The binder covered a mostly helical surface of the lineage-specific thermal regulator protein from Euryarchaeota, along with an adjoining loop and strand.

Target sequence: MPLERLKKKLTTEVLWIYILSLLSRKSMYAYEVKAEIEKNFSFAPARITSYIVLYNLEKGGYVTSEWEDSENGRPNRKYYIITDSGKKLLKEGKSFINLVVSKIG

Starting antibody Fv: VH: QVQLVQSGAEVKKPGASVKVSCKASGYTFTDFPINWMRQAPGQGLEWMGWIMPAIRYTKYADKFQGRVTFTLDTSISTAYMELSRLRSDDTAVYYCARDGPSNFGLAYWGQGTLVTVSS VL: DVVMTQSPLSLPVTLGQPASISCRSSQSVLDAAGNSQLHWYLQKPGQSPQLLIYKASKRASGVPDRFSGSGSGTDFTLKISRVEAEDVGVYYCMQSLHEPNTFGQGTKLEIK

Folding the sequences together gives this model.
Amino acid sequence: MPLERLKKKLTTEVLWIYILSLLSRKSMYAYEVKAEIEKNFSFAPARITSYIVLYNLEKGGYVTSEWEDSENGRPNRKYYIITDSGKKLLKEGKSFINLVVSKIG
Amino acid sequence: QVQLVQSGAEVKKPGASVKVSCKASGYTFTDFPINWMRQAPGQGLEWMGWIMPAIRYTKYADKFQGRVTFTLDTSISTAYMELSRLRSDDTAVYYCARDGPSNFGLAYWGQGTLVTVSS
Amino acid sequence: DVVMTQSPLSLPVTLGQPASISCRSSQSVLDAAGNSQLHWYLQKPGQSPQLLIYKASKRASGVPDRFSGSGSGTDFTLKISRVEAEDVGVYYCMQSLHEPNTFGQGTKLEIK
Repeated sequence: MPLERLKKKLTTEVLWIYILSLLSRKSMYAYEVKAEIEKNFSFAPARITSYIVLYNLEKGGYVTSEWEDSENGRPNRKYYIITDSGKKLLKEGKSFINLVVSKIG
Repeated sequence: QVQLVQSGAEVKKPGASVKVSCKASGYTFTDFPINWMRQAPGQGLEWMGWIMPAIRYTKYADKFQGRVTFTLDTSISTAYMELSRLRSDDTAVYYCARDGPSNFGLAYWGQGTLVTVSS
Repeated sequence: DVVMTQSPLSLPVTLGQPASISCRSSQSVLDAAGNSQLHWYLQKPGQSPQLLIYKASKRASGVPDRFSGSGSGTDFTLKISRVEAEDVGVYYCMQSLHEPNTFGQGTKLEIK
């Protein structure tokens, strides 16, 4: 069905823009991303996809990771932060989406 | 502190399989991939692939595809590398390693596991 | 696969003298943030490799300041300002931008 295909292409298939949007607001652990996508954008990505997208975003320099001490004395946990290049990519992605919508009418 | 401790040396016959363990400590095991490398005697380093523990996703270098398998036991923070159908040219020291906290430089290495394949 | 080419492959050096090792990648390893994903390792005799330099120029924790890295994109240099006896071993460059990760052939540094 055409509309269902469009929704998939604009959500799960381009998950990176939603992850960058979330990270522009606050840093996150990888395990939080699936739930935050569901909460903020009303679609459910696969957990595997969220981890792989975060990995690739970091390899490309669009996010970085840091460590923060656990409150209960456990080893530090890795969390993700958007970089300046990630913010630029997010802005460019949003601008492209707006252009497409304006061209369609 | 981050540590990677590997299993001991192994001697195998051609055609056998070997399974090397890599026990991680000092960090949340599921936060980082475990990379595997090997080094034949007198030779350079060769990347074999990685496994992402949180999702058990594996990536193998093409050369090893079909002969190597990466697995995990997350309850004991341990990664495994199994290499099958061993040949004499698989004699090497095998290493596990993890990335640095905010970079992809392999900052933490296991001590290495010598695997000797001889008839 | 990205090919990493080191030169020289053998480097005899007099104690206290400088040393320089070159690494060239077949493709750019520059990421979107402007960092080169190029790392240097030293493998001392009988030991595991140890990270010296990450992202072309950043010293890993505990690495003496006589080690420095430079370069961007495809051409990289590791310099040792004054070689000490403990610097003996094989030096490798490795790129981590393009999978599979790939290593240079190694440069064996020896005291002559």

Binder residues carry H: (heavy) or L: (light) and are numbered sequentially along each chain; target residues have no prefix. All structures and outcomes reflected a structure prediction model's view of the interface, not laboratory measurements. Each variant was built on the best design so far, the parent sequence, and its mutations were carried forward only where stated.

## Variant 1

P to Y at position H:101 replaced a CDR-H3 proline resting on W67. With this mutation, the binder was predicted to bind more strongly, and it became the parent sequence. The tyrosine reached both W67 and P75, while H:S102 gained hydrogen bonds to S65 and W67. The broader ring probably helped seat the loop against the strand.

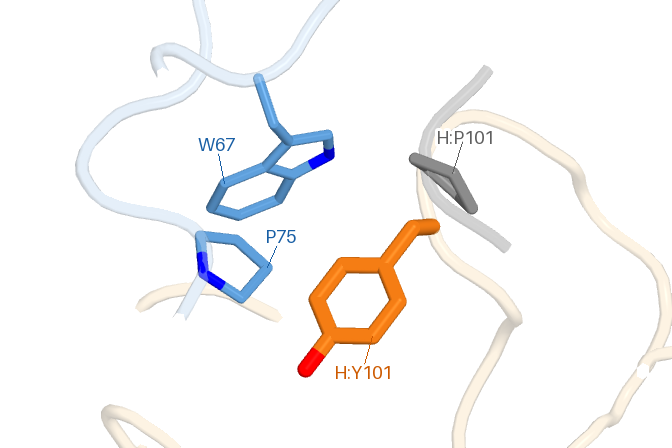
P to Y at H:101 with W67 and P75, showing the old side chain in gray, the new in orange and target residues in blue. Only one of the repeated predictions is pictured each time, with dashes for its possible hydrogen bonds; some don't hold up in repeat predictions, and the text doesn't count them.

## Variant 2

S to R at position H:102 replaced the hydrogen-bond partner of S65 and W67, and E to K at L:99 replaced the salt-bridge partner of K59. The pair sharply reduced predicted affinity. H:R102 formed a salt bridge with E66, but L:K99 only grazed the target. Lost hydrogen bonds and a positive charge near K59 likely outweighed the new bridge.

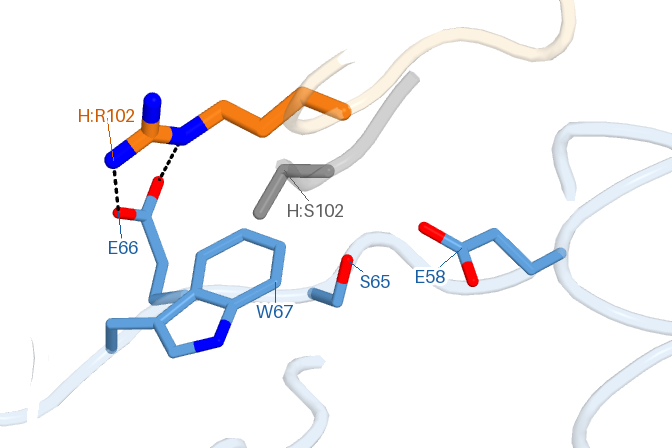
S to R at H:102, with S65, E66 and W67.

## Variant 3

F to Y at position H:104 altered a ring lying against Y55, E58 and K59. A to G at L:32 trimmed a CDR-L1 residue that touched Y62 and shared a backbone hydrogen bond with G60. The variant was predicted to fall far below the parent sequence. It could not be placed reliably, so an ill-fitting hydroxyl or a looser loop remained conjecture.

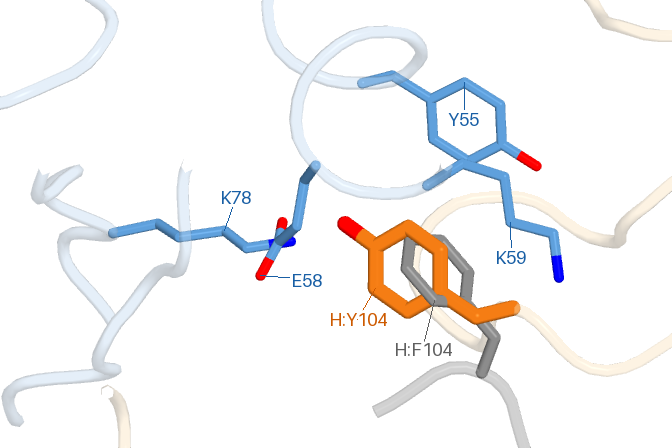
F to Y at H:104, with Y55, E58 and K59.

## Variant 4

G to A at position H:105 added a methyl to a CDR-H3 residue with no lasting target contact. The variant was modelled as about equally effective. Alanine also stayed off the target, which probably explained the tolerance.

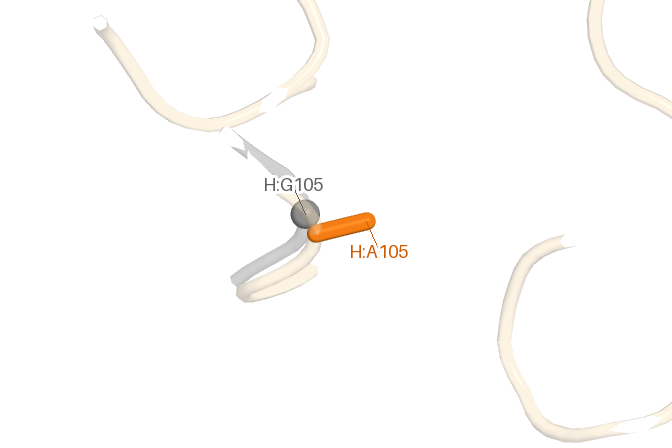
G to A at H:105, with no target residue near enough to draw.

## Variant 5

A to Y at position L:33 enlarged a residue against G61, and E to Y at L:99 removed the charge paired with K59. Modelling suggested that the binder lost much of its affinity. No dependable pose emerged; crowding at the target loop, the missing salt bridge or both could have been responsible.

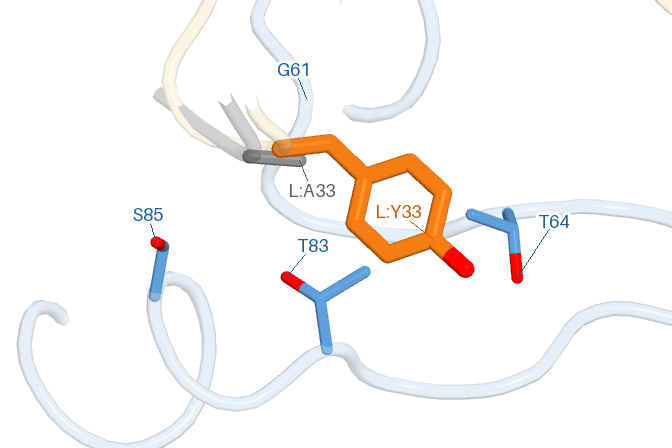
A to Y at L:33, with G61, T83 and S85.

## Variant 6

I to L at position H:55 reshaped a CDR-H2 contact with I48, Y51 and I52, while A to L at L:32 added bulk beside G60 and Y62. This amounted to a large downgrade in predicted binding. The binder's placement was uncertain, though either site might have needed a particular shape beyond mere hydrophobicity.

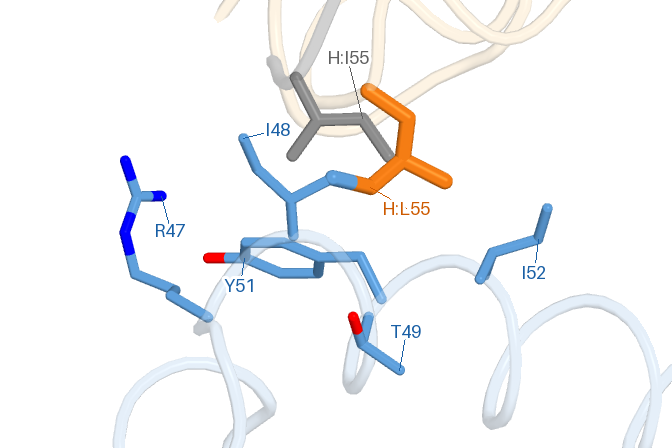
I to L at H:55, with I48, Y51 and I52.

## Variant 7

P to V at position H:53 replaced a CDR-H2 proline that made no consistent target contact. So mutated, the binder was expected to bind about as strongly. Valine likewise found no partner, and added packing between H:M52 and Y51 brought no evident benefit.

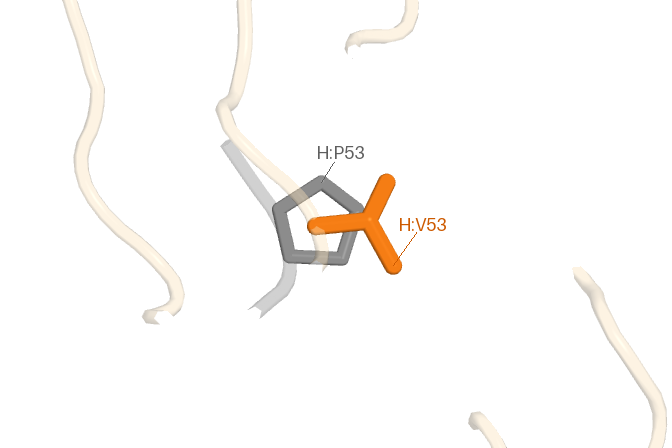
P to V at H:53, with no target residue near enough to draw.

## Variant 8

Y to H at position H:57 shrank the ring against I52, and A to V at L:33 enlarged the residue against G61. Together they greatly reduced computed affinity. Without a trustworthy pose, poorer cover of I52 and crowding at G61 were only possible explanations.

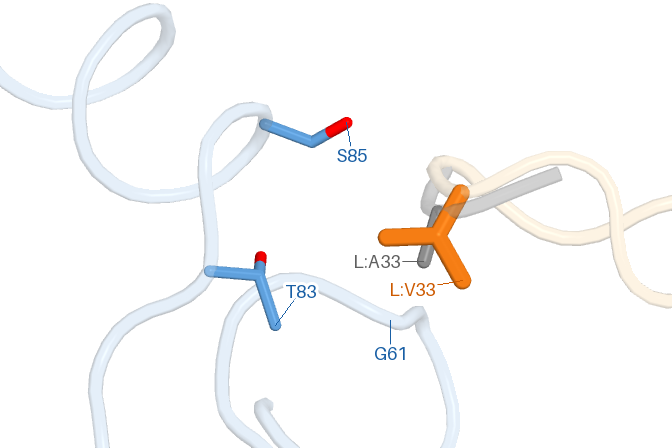
A to V at L:33, with G61, T83 and S85.

## Variant 9

I to W at position H:55 altered the contact with I48, Y51 and I52; Y to H at H:101, that with W67 and P75; and F to L at H:104, that with Y55, E58 and K59. The set was predicted to underperform the parent sequence by a wide margin. The model settled on no reliable arrangement, and the three packing changes could not be disentangled.

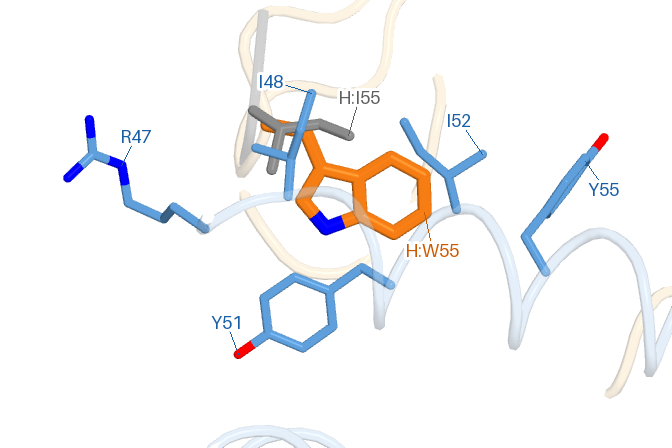
I to W at H:55, with I48, Y51 and I52.

## Variant 10

W to L at position H:50 and Y to N at H:57 removed rings lying on Y55 and I52, respectively. E to R at L:99 reversed the charge facing K59. The variant was a weaker binder in the prediction. Both smaller residues only brushed their partners, L:R99 held no stable contact, and H:S102 lost its hydrogen bond to W67. The broken salt bridge plausibly contributed.

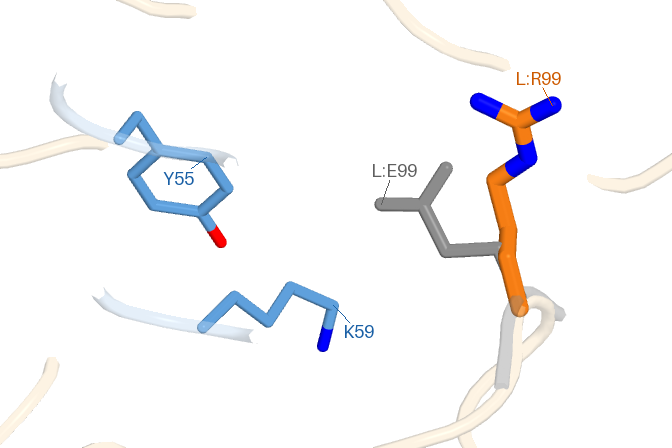
E to R at L:99, with Y55 and K59.

## Variant 11

P to V at position H:53 and G to A at H:105, both at sites without stable contacts, returned alongside A to V at H:54. That alanine had touched Y51 and hydrogen-bonded to R47 through its backbone. Modelling suggested that the binder gained affinity, and all three mutations were kept.

H:V54 still lay on Y51, although the R47 bond and the contact of L:D31 with G61 disappeared. Since the other two mutations had been neutral alone, a better hydrophobic fit on Y51 was plausible, but a joint effect on loop shape could not be excluded.

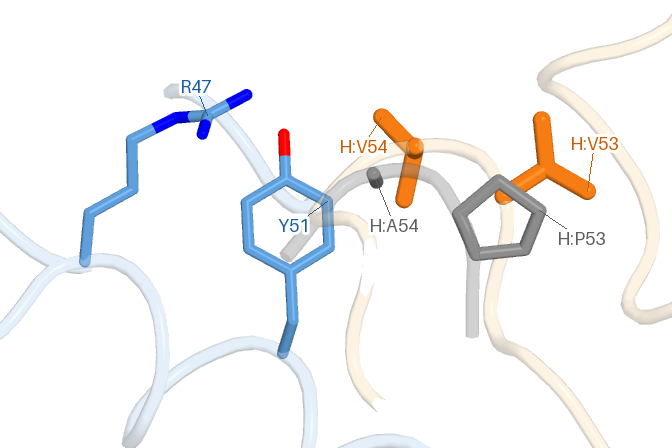
A to V at H:54 and P to V at H:53, with R47 and Y51.

## Variant 12

W to L at position H:50 again removed the ring on Y55, now with D to P at H:99, a CDR-H3 site lacking persistent target contact. The pair was a predicted upgrade and entered the parent sequence.

H:L50 only skimmed Y55, and H:P99 stayed off the target. L:E99 gained packing against K59, while H:S102 lost a hydrogen bond to S65 but kept the one to its backbone. These contacts did not readily explain the gain; proline may have stiffened the loop favorably.

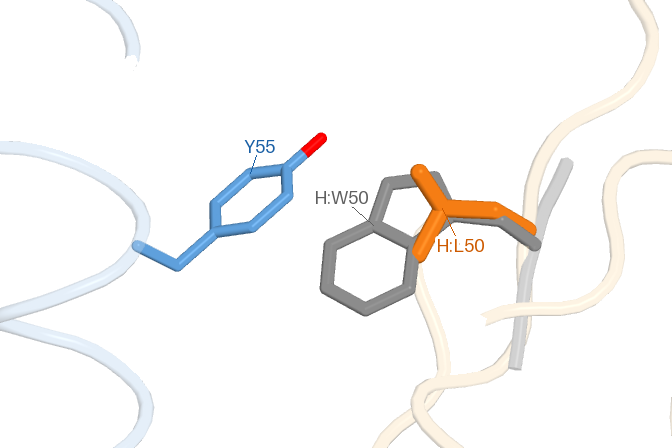
W to L at H:50, with Y55.

## Variant 13

S to L at position H:102 removed the hydroxyl bonded to the S65 backbone, and L to Q at L:97 changed a residue just brushing K59. With these mutations, the binder was predicted to bind less strongly. Both new residues made only glancing contact, and L:E99 lost its packing on K59. New backbone hydrogen bonds from H:Y101 to W67 and L:S96 to K59 apparently did not compensate.

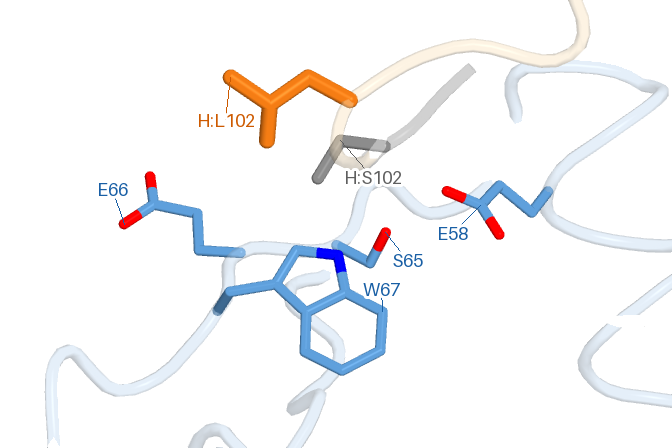
S to L at H:102, with S65 and W67.

## Variant 14

L to K at position H:50 and S to Y at L:96 changed residues in faint contact with Y55 and K59, respectively. The pair greatly reduced modelled affinity. H:K50 hydrogen-bonded to Y55 and the L:Y96 backbone to K59, but the binder shifted and L:E99 stopped packing against K59. Accommodating the added charge and bulk may have cost more than those bonds returned.

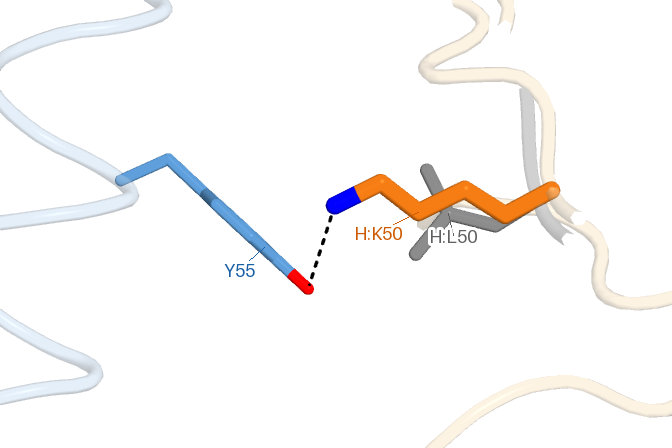
L to K at H:50, with Y55.

## Variant 15

H to Y at position L:98 changed a CDR-L3 residue that grazed K59. The variant roughly matched the parent sequence in predicted binding. Tyrosine's contact was equally marginal, suggesting that neither ring mattered much.

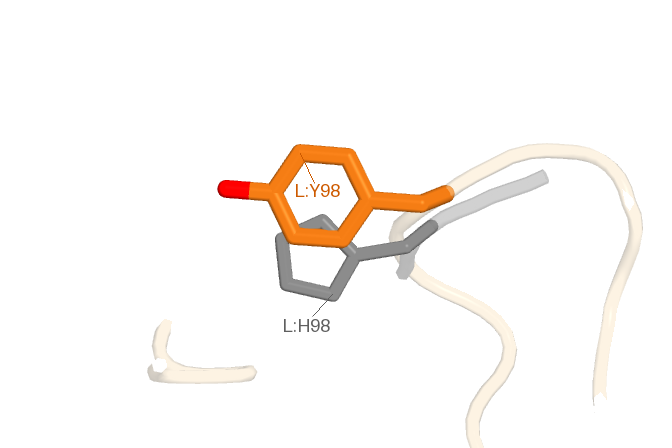
H to Y at L:98, with no target residue near enough to draw.

## Variant 16

M to F at position H:52 replaced a side chain spanning Y51 and Y55, and I to F at H:55 replaced one against I48, Y51 and I52. The variant was computed to be a weaker binder. H:F52 now met I52 and Y55, and H:F55 met R47, I48 and Y51. Packing of H:V54 on Y51 and L:E99 on K59 was lost, so the rigid rings probably disturbed the surrounding fit.

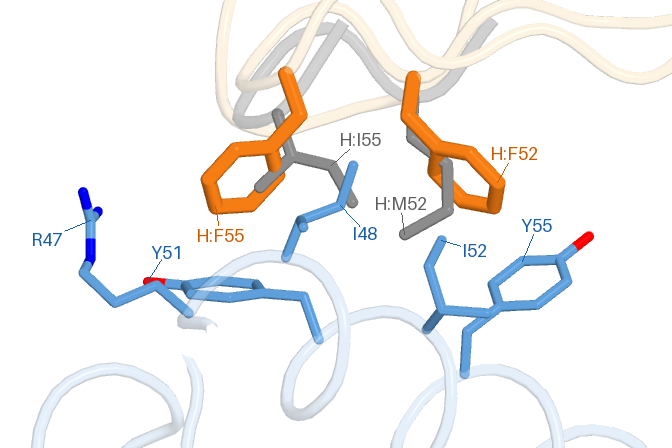
I to F at H:55 and M to F at H:52, with R47, I48, Y51, I52 and Y55.

## Variant 17

F to I at position H:104 removed the ring against Y55, E58 and K59. Modelling suggested a large loss of affinity. Isoleucine held no lasting contact, and a new backbone hydrogen bond from L:S96 to K59 did not make up for it. The shorter, branched side chain probably lacked phenylalanine's reach and flat face.

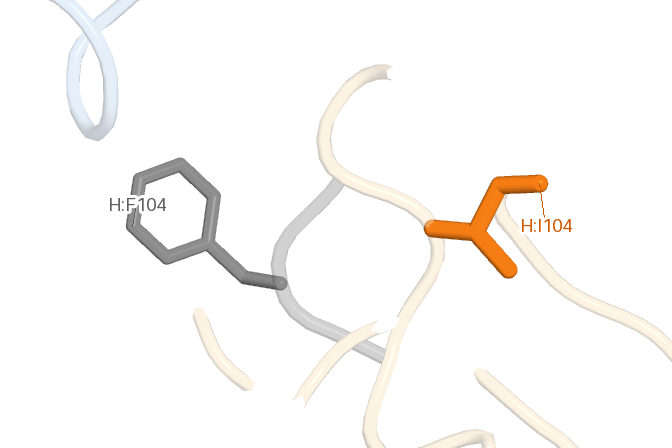
F to I at H:104, with the old binder laid onto the new pose and no target residue near enough to draw.

## Variant 18

L to Y at position H:50 changed a residue skimming Y55, Y to N at H:57 removed the ring on I52, and A to N at L:32 changed the partner of G60 and Y62. The set was a downgrade in predicted binding. Yet H:Y50 packed against Y55, H:N57 still met I52, and L:N32 added hydrogen bonds to G60 and Y62. The contacts left the loss unexplained, although burying polar amides may have been costly.

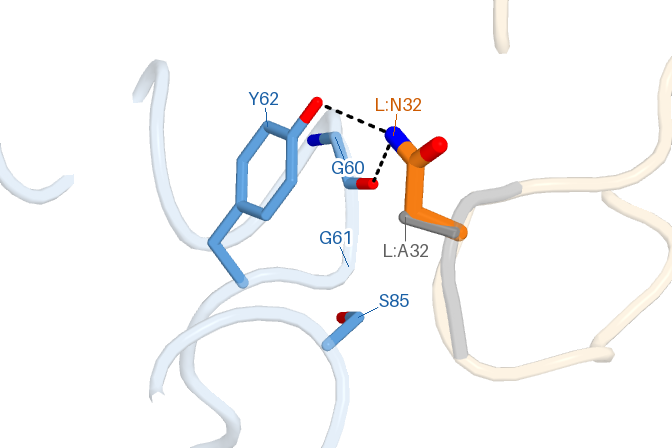
A to N at L:32, with G60, G61 and Y62.

## Final design

Variant 12 was the best overall, with predicted binding far above the start and a confidently modelled interface. It carried W to L at H:50, P to V at H:53, A to V at H:54, D to P at H:99, P to Y at H:101 and G to A at H:105.

Final sequence: VH: QVQLVQSGAEVKKPGASVKVSCKASGYTFTDFPINWMRQAPGQGLEWMGLIMVVIRYTKYADKFQGRVTFTLDTSISTAYMELSRLRSDDTAVYYCARPGYSNFALAYWGQGTLVTVSS VL: DVVMTQSPLSLPVTLGQPASISCRSSQSVLDAAGNSQLHWYLQKPGQSPQLLIYKASKRASGVPDRFSGSGSGTDFTLKISRVEAEDVGVYYCMQSLHEPNTFGQGTKLEIK

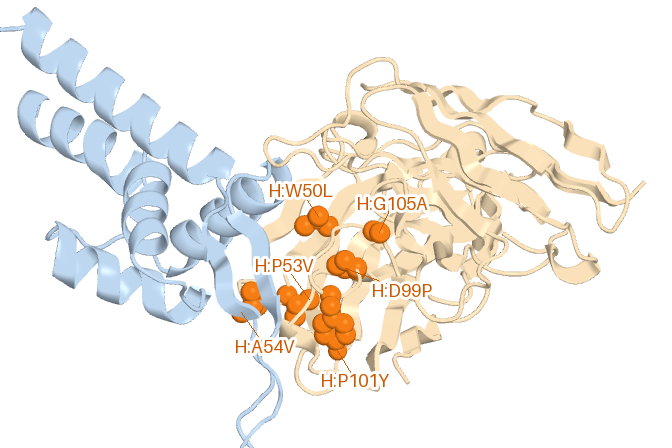
The final complex, with the target pale blue, the binder pale orange and side chains that differ from the start as orange spheres.

## What the predictions favored

The clearest preferences came from single mutations: tyrosine over proline at H:101, against W67, and phenylalanine over isoleucine at H:104, against Y55, E58 and K59.

The rest were inferred from combined mutations and were less certain. Across I48, Y51, I52 and Y55, the predictions favored aliphatic side chains at H:M52, H:V54 and H:I55, flanked by the ring of H:Y57. They also favored a small hydroxyl at H:102 for the S65 backbone, an acid at L:99 for K59, and alanines at L:32 and L:33 against the loop from G60 to Y62.

Changes to avoid included positive charge at L:99 or H:50, aromatic rings at H:52 and H:55, and added bulk at H:102, L:32 or L:33. Extra hydrogen bonds were a poor guide, since several variants gained them while losing predicted affinity.